Antibody replacements against a Bacillales peptidase A2 domain-containing protein

The target is a peptidase A2 domain-containing protein from Bacillales: MDIHYDGNLLTVELTVQYRSQSMKISDVIVDTGSSHTVFSPDVLEKIGVTYENGDPVYEAYGIGGTVPFYTKILDEIIIDSLRLERVEVDVGMLPKSHQGLLGLDILQANGFVVDLDKLELRLPESIS

The starting antibody Fv has heavy (H:) and light (L:) chains, each numbered sequentially: VH: QVQLVQSGAEVKKPGSSVKVSCKASGYNFKDFSIHWVRQAPGQGLEWMGEIFPWIDSPDYNQRFKGRVTITADESTSTAYMELSSLRSEDTAVYYCARVPVFEEDEDEIWGQGTLVTVSS VL: DIVMTQTPLSLSVTPGQPASISCRSSQSLLSDDGDNMLHWYLQKPGQSPQLLIYEASNRESGVPDRFSGSGSGTDFTLKISRVEAEDVGVYYCMQVFQSPKTFGQGTKLEIK

Here is the predicted structure of the unmutated complex.
């Protein structure tokens, strides 16, 4: 799939599904420096993802002190031709109101190749 | 334009409650925390608590021992601070502030302040 | 609660002269990530507070370079290399290391 490069950040478009709703998310940072995939709460709210009592919560340090993130299992994430089912993601604040951050939990686990010459995010050659 | 606009000044009697509003505009309300800070006349700043709108989870300064309630209504992009069982010592200017998580984020922004006067 | 102690509580400074404000915390403000969770604010007369320095030493956007912060752990300093008339107000340090977040008592800066 194509990577968009604005001179600073690499972004991709992916599709998420939760219960009976799905949407495309076009501003998802490709971040090999992050161990977790994260989506903005405002974005996922559009498909009915909200904090529910009992959802796992963890805290991370920010400028204003510790900041909570909650964890949700999405029914499906579609990245190009790859369909991932029952995917654990974190929900919380992202820098500069970006919509998502694709981390190593998905990139490494599925062997994605980040091709900076062609500006492509692709699966290993064994997949058509 | 990013703004936090607070409700107007209030005069209250001891034992009553006050609810101060903080309306956000010009940014995505769910993406920033909101802090509440007060300042009694001629005194310093006192942190009252904060709320993270995306999780609707407040954190309170326990000095207020259950008298403070902080809420957020994302449909109106408005945060609220309610202080109950008012005392004369609660006379203060009450501020809300939008606080960033990341240094790349938009700057910290404060509301204009709301004077609450508690008098008999 | 973490107690924040500022010294001095009041300063009177001739324009163009330096000023220095100390802030001490009752415990270390150094996070697991190696950041000092300490901020400096200025409240000008009749205004809301404004952030000057975050995480001990980083200037907020638009803050003049005559303002600098230093220190680590429990001892922090705000310096103004050359005080100007618009620097008048009350300066606060604030810890954001743990709840409840707490401010120092404030340091009033006046111009002679």
């Amino acid at each position: 799939m194509d990577i968009h490069y604005d001179g600073n950040l690499l972004t991709v478009e992916l599709t998420v599904q939760y219960r009976s709703q799905s949407m495309k998310i076009s501003d998802v940072i490709v971040d090999t420096g992050s161990s977790h995939t994260v989506f903005s709460p405002d974005v996922l709210e559009k498909i009915g993802v909200t904090y529910e009592n009992g959802d796992p919560v963890y805290e991370a340090y920010g400028i204003g002190g510790t900041v909570p993130f909650y964890t949700k299992i999405l029914d499906e994430i579609i990245i190009d031709s790859l369909r991932l089912e029952r995917v654990e993601v974190d929900v919380g604040m992202l820098p500069k109101s970006h919509q998502g951050l694709l981390g190593l939990d998905i990139l490494q686990a599925n062997g994605f190749v980040v091709d900076l010459d062609k500006l492509e995010l692709r699966l290993p050659e064994s997949i058509s | 334009q990013v703004q936090l606009v607070q409700s107007g000044a209030e005069v209250k009697k001891p034992g009553s409650s006050v609810k101060v509003s903080c309306k956000a505009s010009g940014y995505n309300f769910k993406d920033f925390s909101i802090h509440w800070v007060r300042q009694a006349p001629g005194q310093g700043l006192e942190w009252m608590g904060e709320i993270f709108p995306w999780i609707d989870s407040p954190d309170y300064n326990q000095r207020f021992k259950g008298r403070v309630t902080i809420t957020a209504d994302e449909s109106t992009s408005t945060a609220y601070m309610e202080l109950s069982s008012l005392r004369s010592e609660d006379t203060a200017v009450y501020y809300c502030a939008r606080v960033p998580v990341f240094e790349e984020d938009e700057d910290e922004i404060w509301g204009q302040g709301t004077l609450v006067t508690v008098s008999s | 609660d973490i107690v924040m102690t500022q010294t001095p509580l009041s300063l009177s400074v001739t324009p163009g002269q330096p000023a220095s404000i100390s802030c001490r915390s009752s415990q270390s403000l150094l996070s697991d990530d190696g950041d000092n969770m300490l901020h400096w604010y200025l409240q000008k007369p009749g205004q809301s507070p404004q952030l000057l320095i975050y995480e001990a030493s980083n200037r907020e956007s638009g803050v003049p370079d005559r303002f600098s912060g230093s220190g680590s752990g429990t001892d922090f300093t705000l310096k103004i290399s050359r005080v100007e008339a618009e620097d008048v107000g009350v300066y606060y340090c604030m810890q954001v290391f743990q709840s409840p977040k707490t401010f120092g008592q404030g340091t009033k800066l006046e111009i002679k």

Every structure and every effect on binding described here is a computed prediction, not a measurement.

Problem. In CDR-H1, H:Asn28 hydrogen-bonds to target Asp42 (target residues carry no prefix). Is H:Asn28Trp predicted to improve on the starting design, our incumbent?

Solution. No, it is on par, and the incumbent stays. Tryptophan finds no lasting partner, which suggests that the hydrogen bond is dispensable.

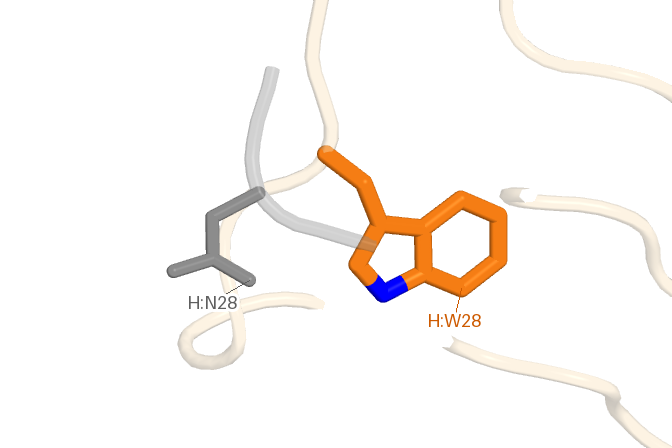
H:Asn28Trp is shown with the old side chain gray and the new orange; target residues, blue in close-ups, are too distant to appear here. In every panel, a dashed line is a polar contact in that particular model; the discussion ignores those that don't recur across predictions.

Problem. Take H:Asp56Gly, H:Val101Ile and L:Gln98Thr. Only H:Val101, in CDR-H3, steadily touches the target, resting on Val67 and Met93 and bonding backbone to backbone with Ile63. Would this mutant lose grip?

Solution. No, its predicted grip is unchanged, and it is set aside. Isoleucine keeps valine's contacts, as suits a similar branched side chain, although elsewhere L:Lys101 loses its hydrogen bond to Gly64.

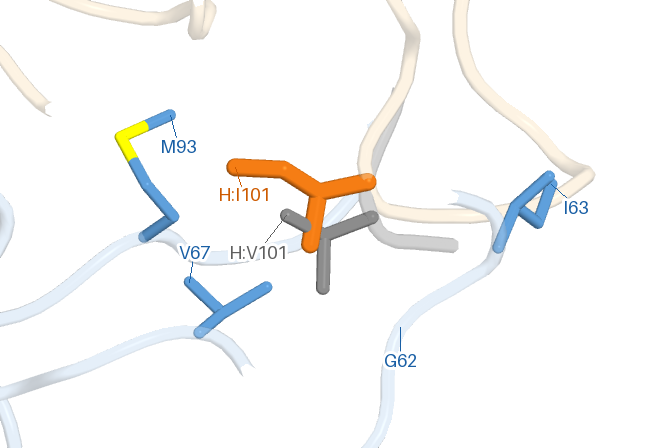
H:Val101Ile is shown with target Ile63, Val67 and Met93.

Problem. Assume H:Ile55Val and H:Glu104Gln are introduced. The isoleucine, in CDR-H2, lies against Tyr51, Val57 and Pro68, and the CDR-H3 glutamate against Lys96. Is binding predicted to drop?

Solution. No, it is predicted to stay level, so the incumbent remains. Valine reaches only Pro68, while glutamine still meets Lys96, a contact that apparently needs no negative charge.

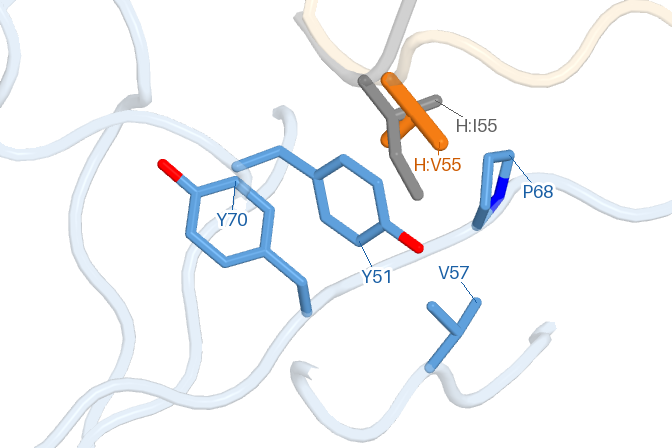
H:Ile55Val is shown with target Tyr51, Val57, Pro68 and Tyr70.

Problem. H:Phe52 in CDR-H2 covers Val67 and Pro68, H:Pro100 in CDR-H3 grazes Ile63 and Gly64, and framework L:Tyr54 leans on Ile63. Do H:Phe52Leu, H:Pro100Ala and L:Tyr54Asn together make an improvement?

Solution. No, the prediction is a step backward, and none is kept. The mutant cannot be placed reliably on the target, so contacts offer no explanation. Losing one or both aromatic rings is a possible cause.

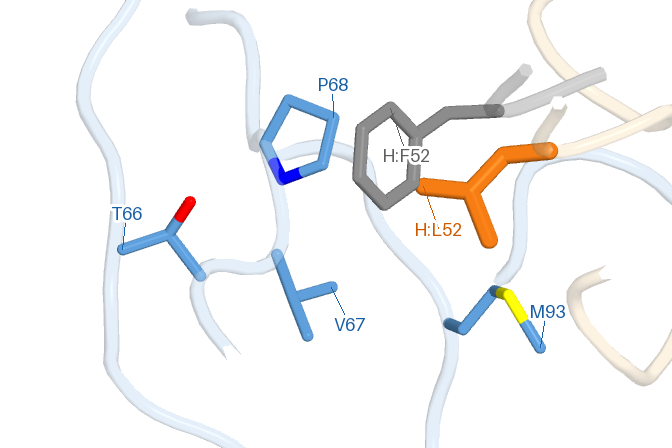
H:Phe52Leu is shown with target Thr66, Val67, Pro68 and Met93.

Problem. H:Phe32Arg replaces a CDR-H1 ring touching Met93, and H:Phe52Asp replaces the ring over Val67 and Pro68. Would the double mutant lose grip?

Solution. Yes, its predicted grip loosens greatly, and it is discarded. No trustworthy arrangement of the complex emerges. Burying charges against nonpolar side chains is probably costly, though we cannot divide the blame.

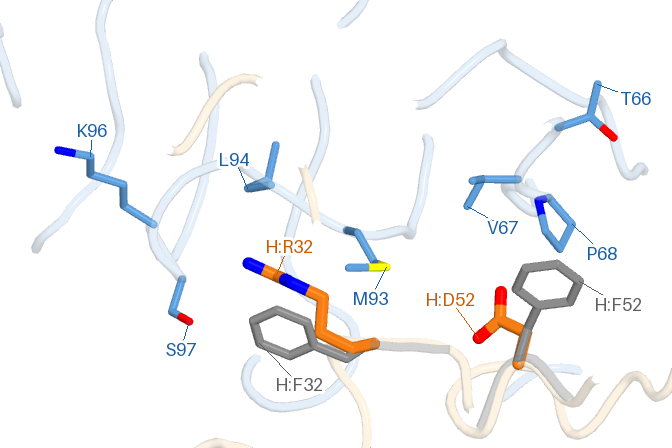
H:Phe32Arg and H:Phe52Asp are overlaid on the incumbent's pose near target Val67, Pro68 and Met93.

Problem. Suppose H:Val101Ile, beside Ile63, Val67 and Met93, is paired with L:Ser31Ile, where a CDR-L1 serine touches Tyr61. Is binding predicted to drop?

Solution. No, it is predicted to rise, and this mutant becomes the incumbent. Both isoleucines keep their predecessors' partners, and the L:Phe97 backbone gains a hydrogen bond to Tyr61. Since H:Val101Ile also appears in a neutral mutant, better nonpolar packing by L:Ile31 seems the likelier cause, though it is not tested alone.

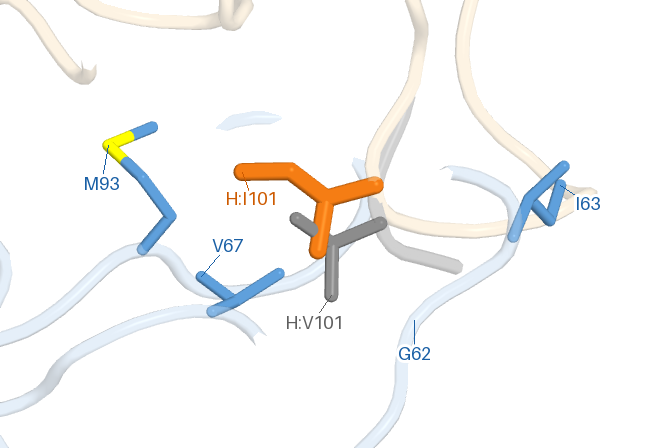
H:Val101Ile appears among target Gly62, Ile63, Val67 and Met93.

Problem. L:Phe97Met changes the CDR-L3 residue whose backbone now bonds to Tyr61. Is it an improvement over the incumbent?

Solution. No, the two are predicted to be on par, and phenylalanine stays. Methionine makes the same bond, presumably because a backbone contact does not require the ring.

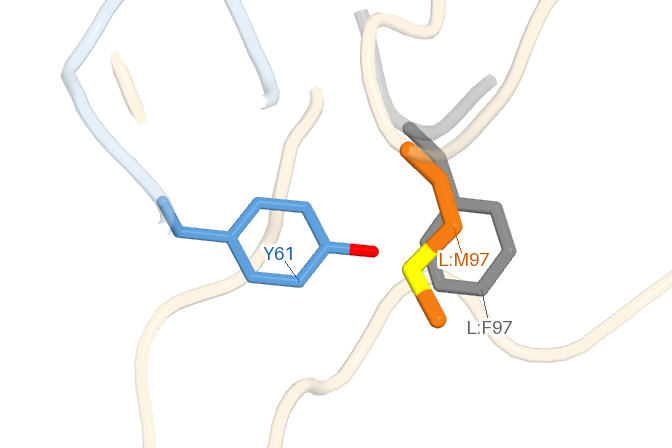
L:Phe97Met is shown beside target Tyr61.

Problem. Consider H:Asp31Asn, H:Pro100Ala and L:Tyr54Asp. The CDR-H1 aspartate touches Met93 and hydrogen-bonds to Ser97, the proline skims Ile63 and Gly64, and the tyrosine meets Ile63. Would the antibody lose grip?

Solution. No, its modelled grip tightens, and all three are carried forward. H:Asn31 keeps Met93 and bonds to Asp42 instead of Ser97, while the other two positions retain their contacts. Nearby, H:Lys30 gains packing against Glu45, H:Phe32 against Met93 and H:Trp54 against Tyr70. Removing a negative charge beside Asp42 may help, but no replacement is isolated. Tolerance of changes at H:Pro100 and L:Tyr54 also casts suspicion on H:Phe52Leu in the earlier setback.

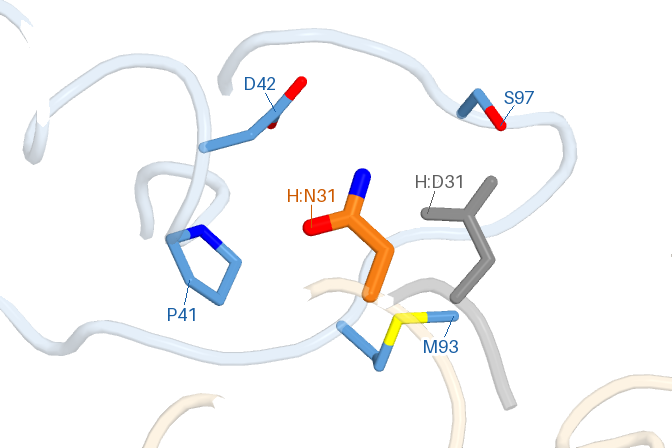
H:Asp31Asn is shown with target Pro41, Asp42, Met93 and Ser97.

Problem. H:Glu104 lies along Lys96, and L:Ile31 along Tyr61. With H:Glu104Phe and L:Ile31Met introduced, is binding expected to drop?

Solution. Yes, it is predicted to drop, and the incumbent holds. Phenylalanine touches Pro95 as well as Lys96, and methionine still reaches Tyr61, but L:Phe97 loses its bond to that tyrosine. Flexible methionine may support this corner less well than isoleucine, although either replacement could be responsible.

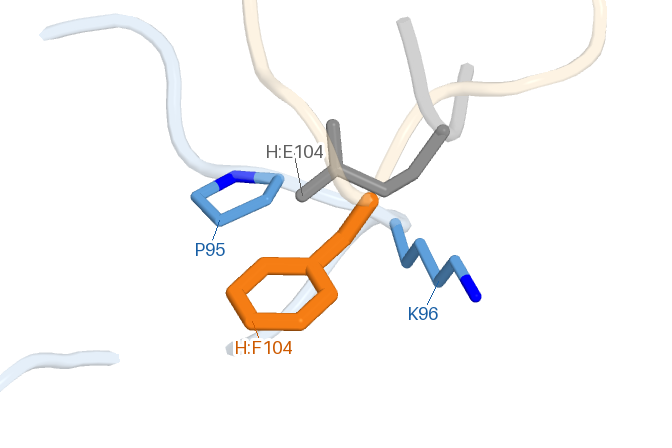
H:Glu104Phe is shown with target Pro95 and Lys96.

Problem. H:Ile55 now contacts Tyr51, Pro68 and Tyr70, while L:His39 in CDR-L1 touches Ile63 and hydrogen-bonds to its backbone. Is H:Ile55Met with L:His39Phe an improvement?

Solution. No, predicted binding is comparable, and neither is adopted. Methionine adds Val57, and phenylalanine gives up the hydrogen bond while covering Ile63 and Gly64. Extra packing may offset the lost bond.

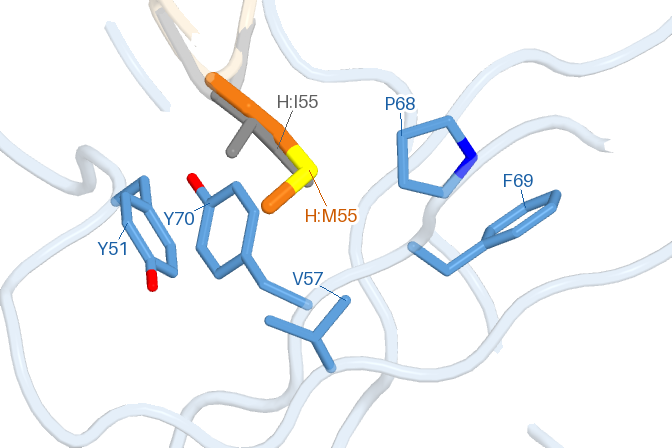
H:Ile55Met is shown with target Tyr51, Val57, Pro68 and Tyr70.

Problem. H:Phe32 rests on Met93, and L:Asp54 on Ile63. If H:Phe32Tyr and L:Asp54Ser were made, would the grip weaken?

Solution. No, the computed grip stays the same, as does the incumbent. Tyrosine preserves the ring against Met93, while serine only brushes Ile63, suggesting that this light-chain contact contributes little.

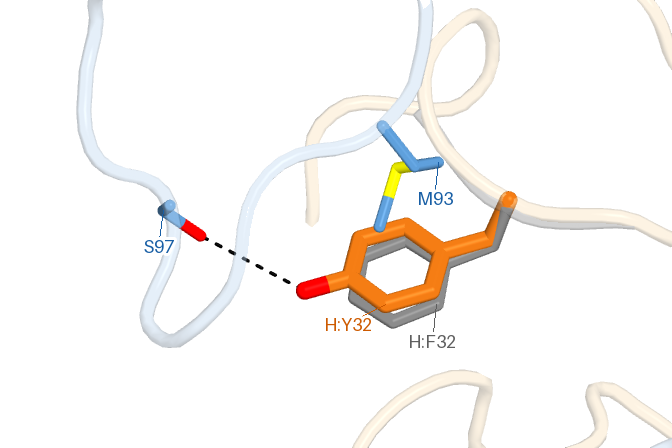
H:Phe32Tyr is shown with target Met93 and Ser97.

Problem. Assume CDR-H3 receives H:Ile101Val and H:Phe102Leu. The isoleucine bonds to Ile63 and touches Val67 and Met93; the phenylalanine spans Met93, Leu94 and Pro95. Is binding predicted to fall?

Solution. No, it is predicted to hold level, and the incumbent continues. Valine loses only Val67, and leucine exchanges Met93 for Gly62. Somewhat smaller nonpolar side chains seem adequate here.

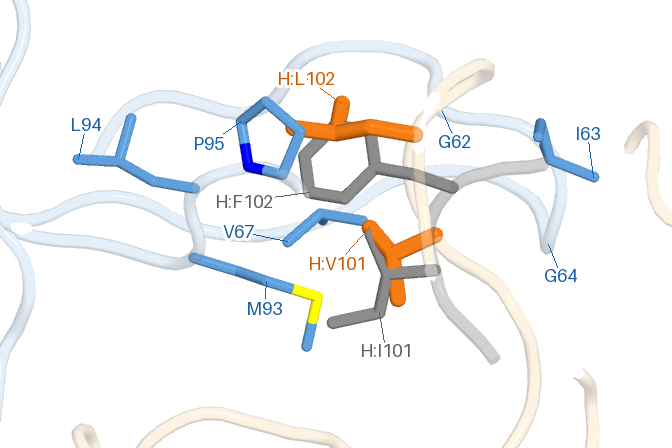
H:Ile101Val and H:Phe102Leu are shown with target Gly62, Ile63, Val67, Met93, Leu94 and Pro95.

Problem. H:Trp54 in CDR-H2 touches Pro41, Val67, Pro68, Tyr70 and Met93, and hydrogen-bonds to the Pro68 backbone. Is H:Trp54Val an improvement?

Solution. No, it is a large predicted step backward, so tryptophan stays. Valine reaches only Pro41, and H:Asn31 loses hold of Asp42. This lone replacement probably leaves a gap, since valine has neither the indole's broad surface nor its hydrogen-bond donor.

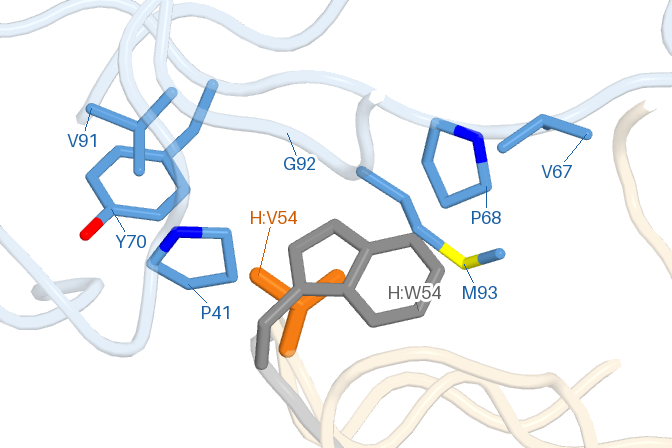
H:Trp54Val is shown with target Pro41, Val67, Pro68, Tyr70 and Met93.

Problem. H:Asn31 bonds to Asp42 and touches Met93, whereas H:Ser57 in CDR-H2 has no stable partner. Would H:Asn31Asp with H:Ser57Leu lose grip?

Solution. No, the predicted grip tightens, giving a new incumbent. Leucine reaches Tyr51 and Val57. The restored aspartate keeps Met93 but faces the like charge of Asp42, which loses its bonds to H:Asn28 and the former asparagine and pairs with H:Lys30. New nonpolar packing plausibly outweighs the repulsion, though the two replacements are not separated.

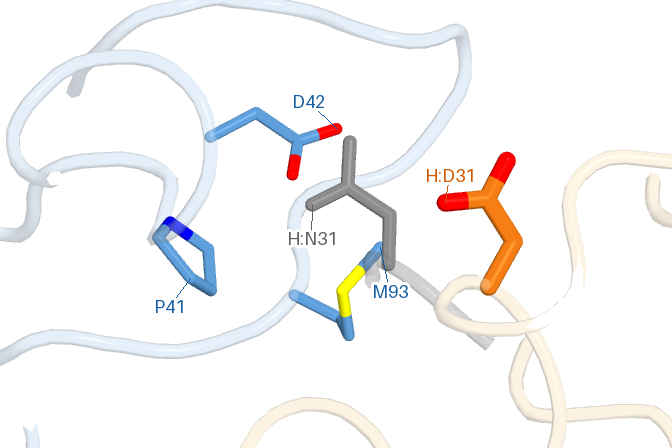
H:Asn31Asp is shown with target Pro41, Asp42 and Met93.

Problem. Tyr61 meets both the L:Ile31 side chain and the L:Phe97 backbone. Suppose we introduce L:Ile31Val and L:Phe97Trp. Is binding predicted to drop?

Solution. Yes, it is predicted to drop steeply, and both are rejected. Tryptophan lies against Tyr61, but the backbone bond disappears, and neither L:Val31 nor L:Met37 maintains contact with that tyrosine. A shorter side chain, a bulkier neighbour, or both may spoil the fit.

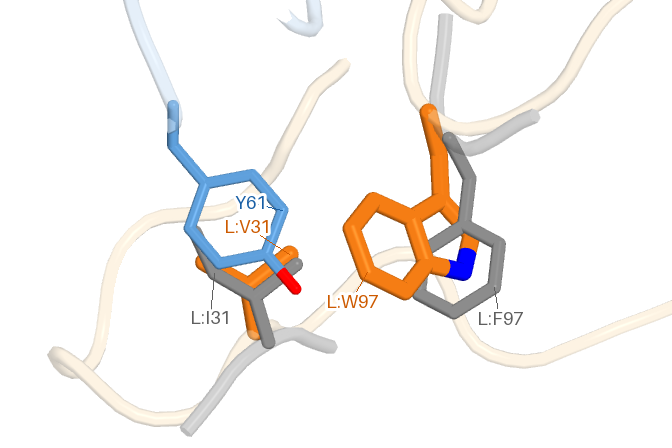
L:Ile31Val and L:Phe97Trp are shown with target Tyr61.

Problem. H:Ser33 in CDR-H1 makes no persistent contact with the target. Is H:Ser33Pro an improvement over the incumbent?

Solution. Yes, it is a predicted improvement, and it is kept. Proline has no steady partner either, but H:Trp54 regains its bond to the Pro68 backbone, which has lapsed in the incumbent, while H:Lys30 loses its salt bridge to Asp42. Proline restricts the backbone and may act indirectly by shaping the loops.

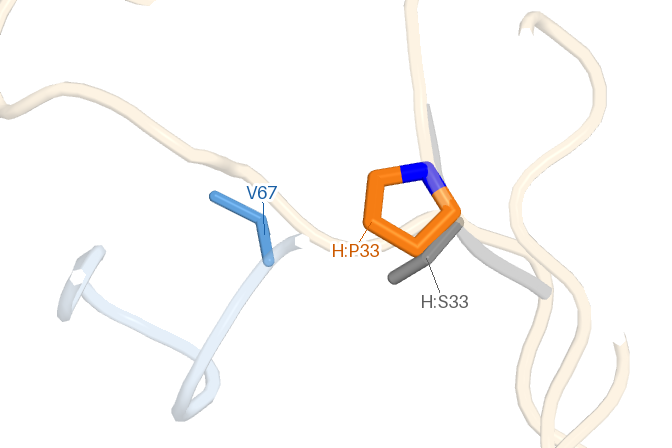
H:Ser33Pro is shown with target Val67.

This mutant is the best overall and is predicted to bind far better than the start. It carries H:Ser33Pro, H:Ser57Leu, H:Pro100Ala, H:Val101Ile, L:Ser31Ile and L:Tyr54Asp: VH: QVQLVQSGAEVKKPGSSVKVSCKASGYNFKDFPIHWVRQAPGQGLEWMGEIFPWIDLPDYNQRFKGRVTITADESTSTAYMELSSLRSEDTAVYYCARVAIFEEDEDEIWGQGTLVTVSS VL: DIVMTQTPLSLSVTPGQPASISCRSSQSLLIDDGDNMLHWYLQKPGQSPQLLIDEASNRESGVPDRFSGSGSGTDFTLKISRVEAEDVGVYYCMQVFQSPKTFGQGTKLEIK

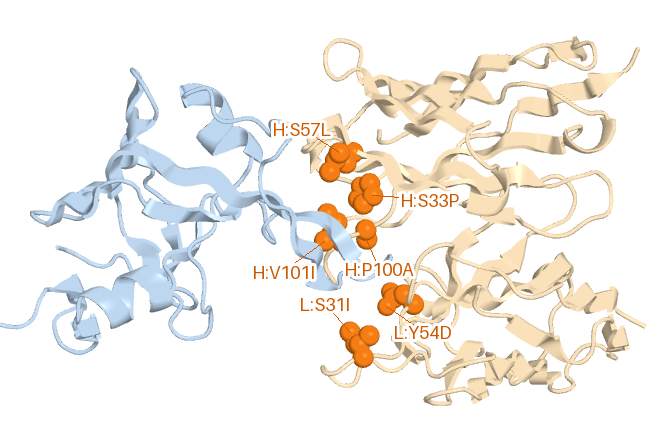
The final complex shows the target in pale blue and the antibody in pale orange, with side chains that differ from the start as orange spheres.

What, then, does this target want? The predictions favor aromatic side chains on the nonpolar surface around Val67, Pro68 and Met93. The clearest case is H:Trp54, with H:Phe52 supported by combined replacements. Around them, H:Ile55, H:Ile101 and H:Phe102 accept other nonpolar residues, and H:Leu57 adds packing at Tyr51. The backbone of H:Ile101 holds Ile63, and H:Pro33 is favored without any steady contact of its own. On the light chain, the favored arrangement places L:Ile31 and L:Met37 against Tyr61 and preserves the backbone bond from L:Phe97.

The predictions disfavor shrinking H:Trp54 to valine, putting charges in place of both H:Phe32 and H:Phe52, and disturbing the fit around Tyr61. They are more forgiving of polar contacts near Asp42, which can be traded away while the nonpolar core stays covered.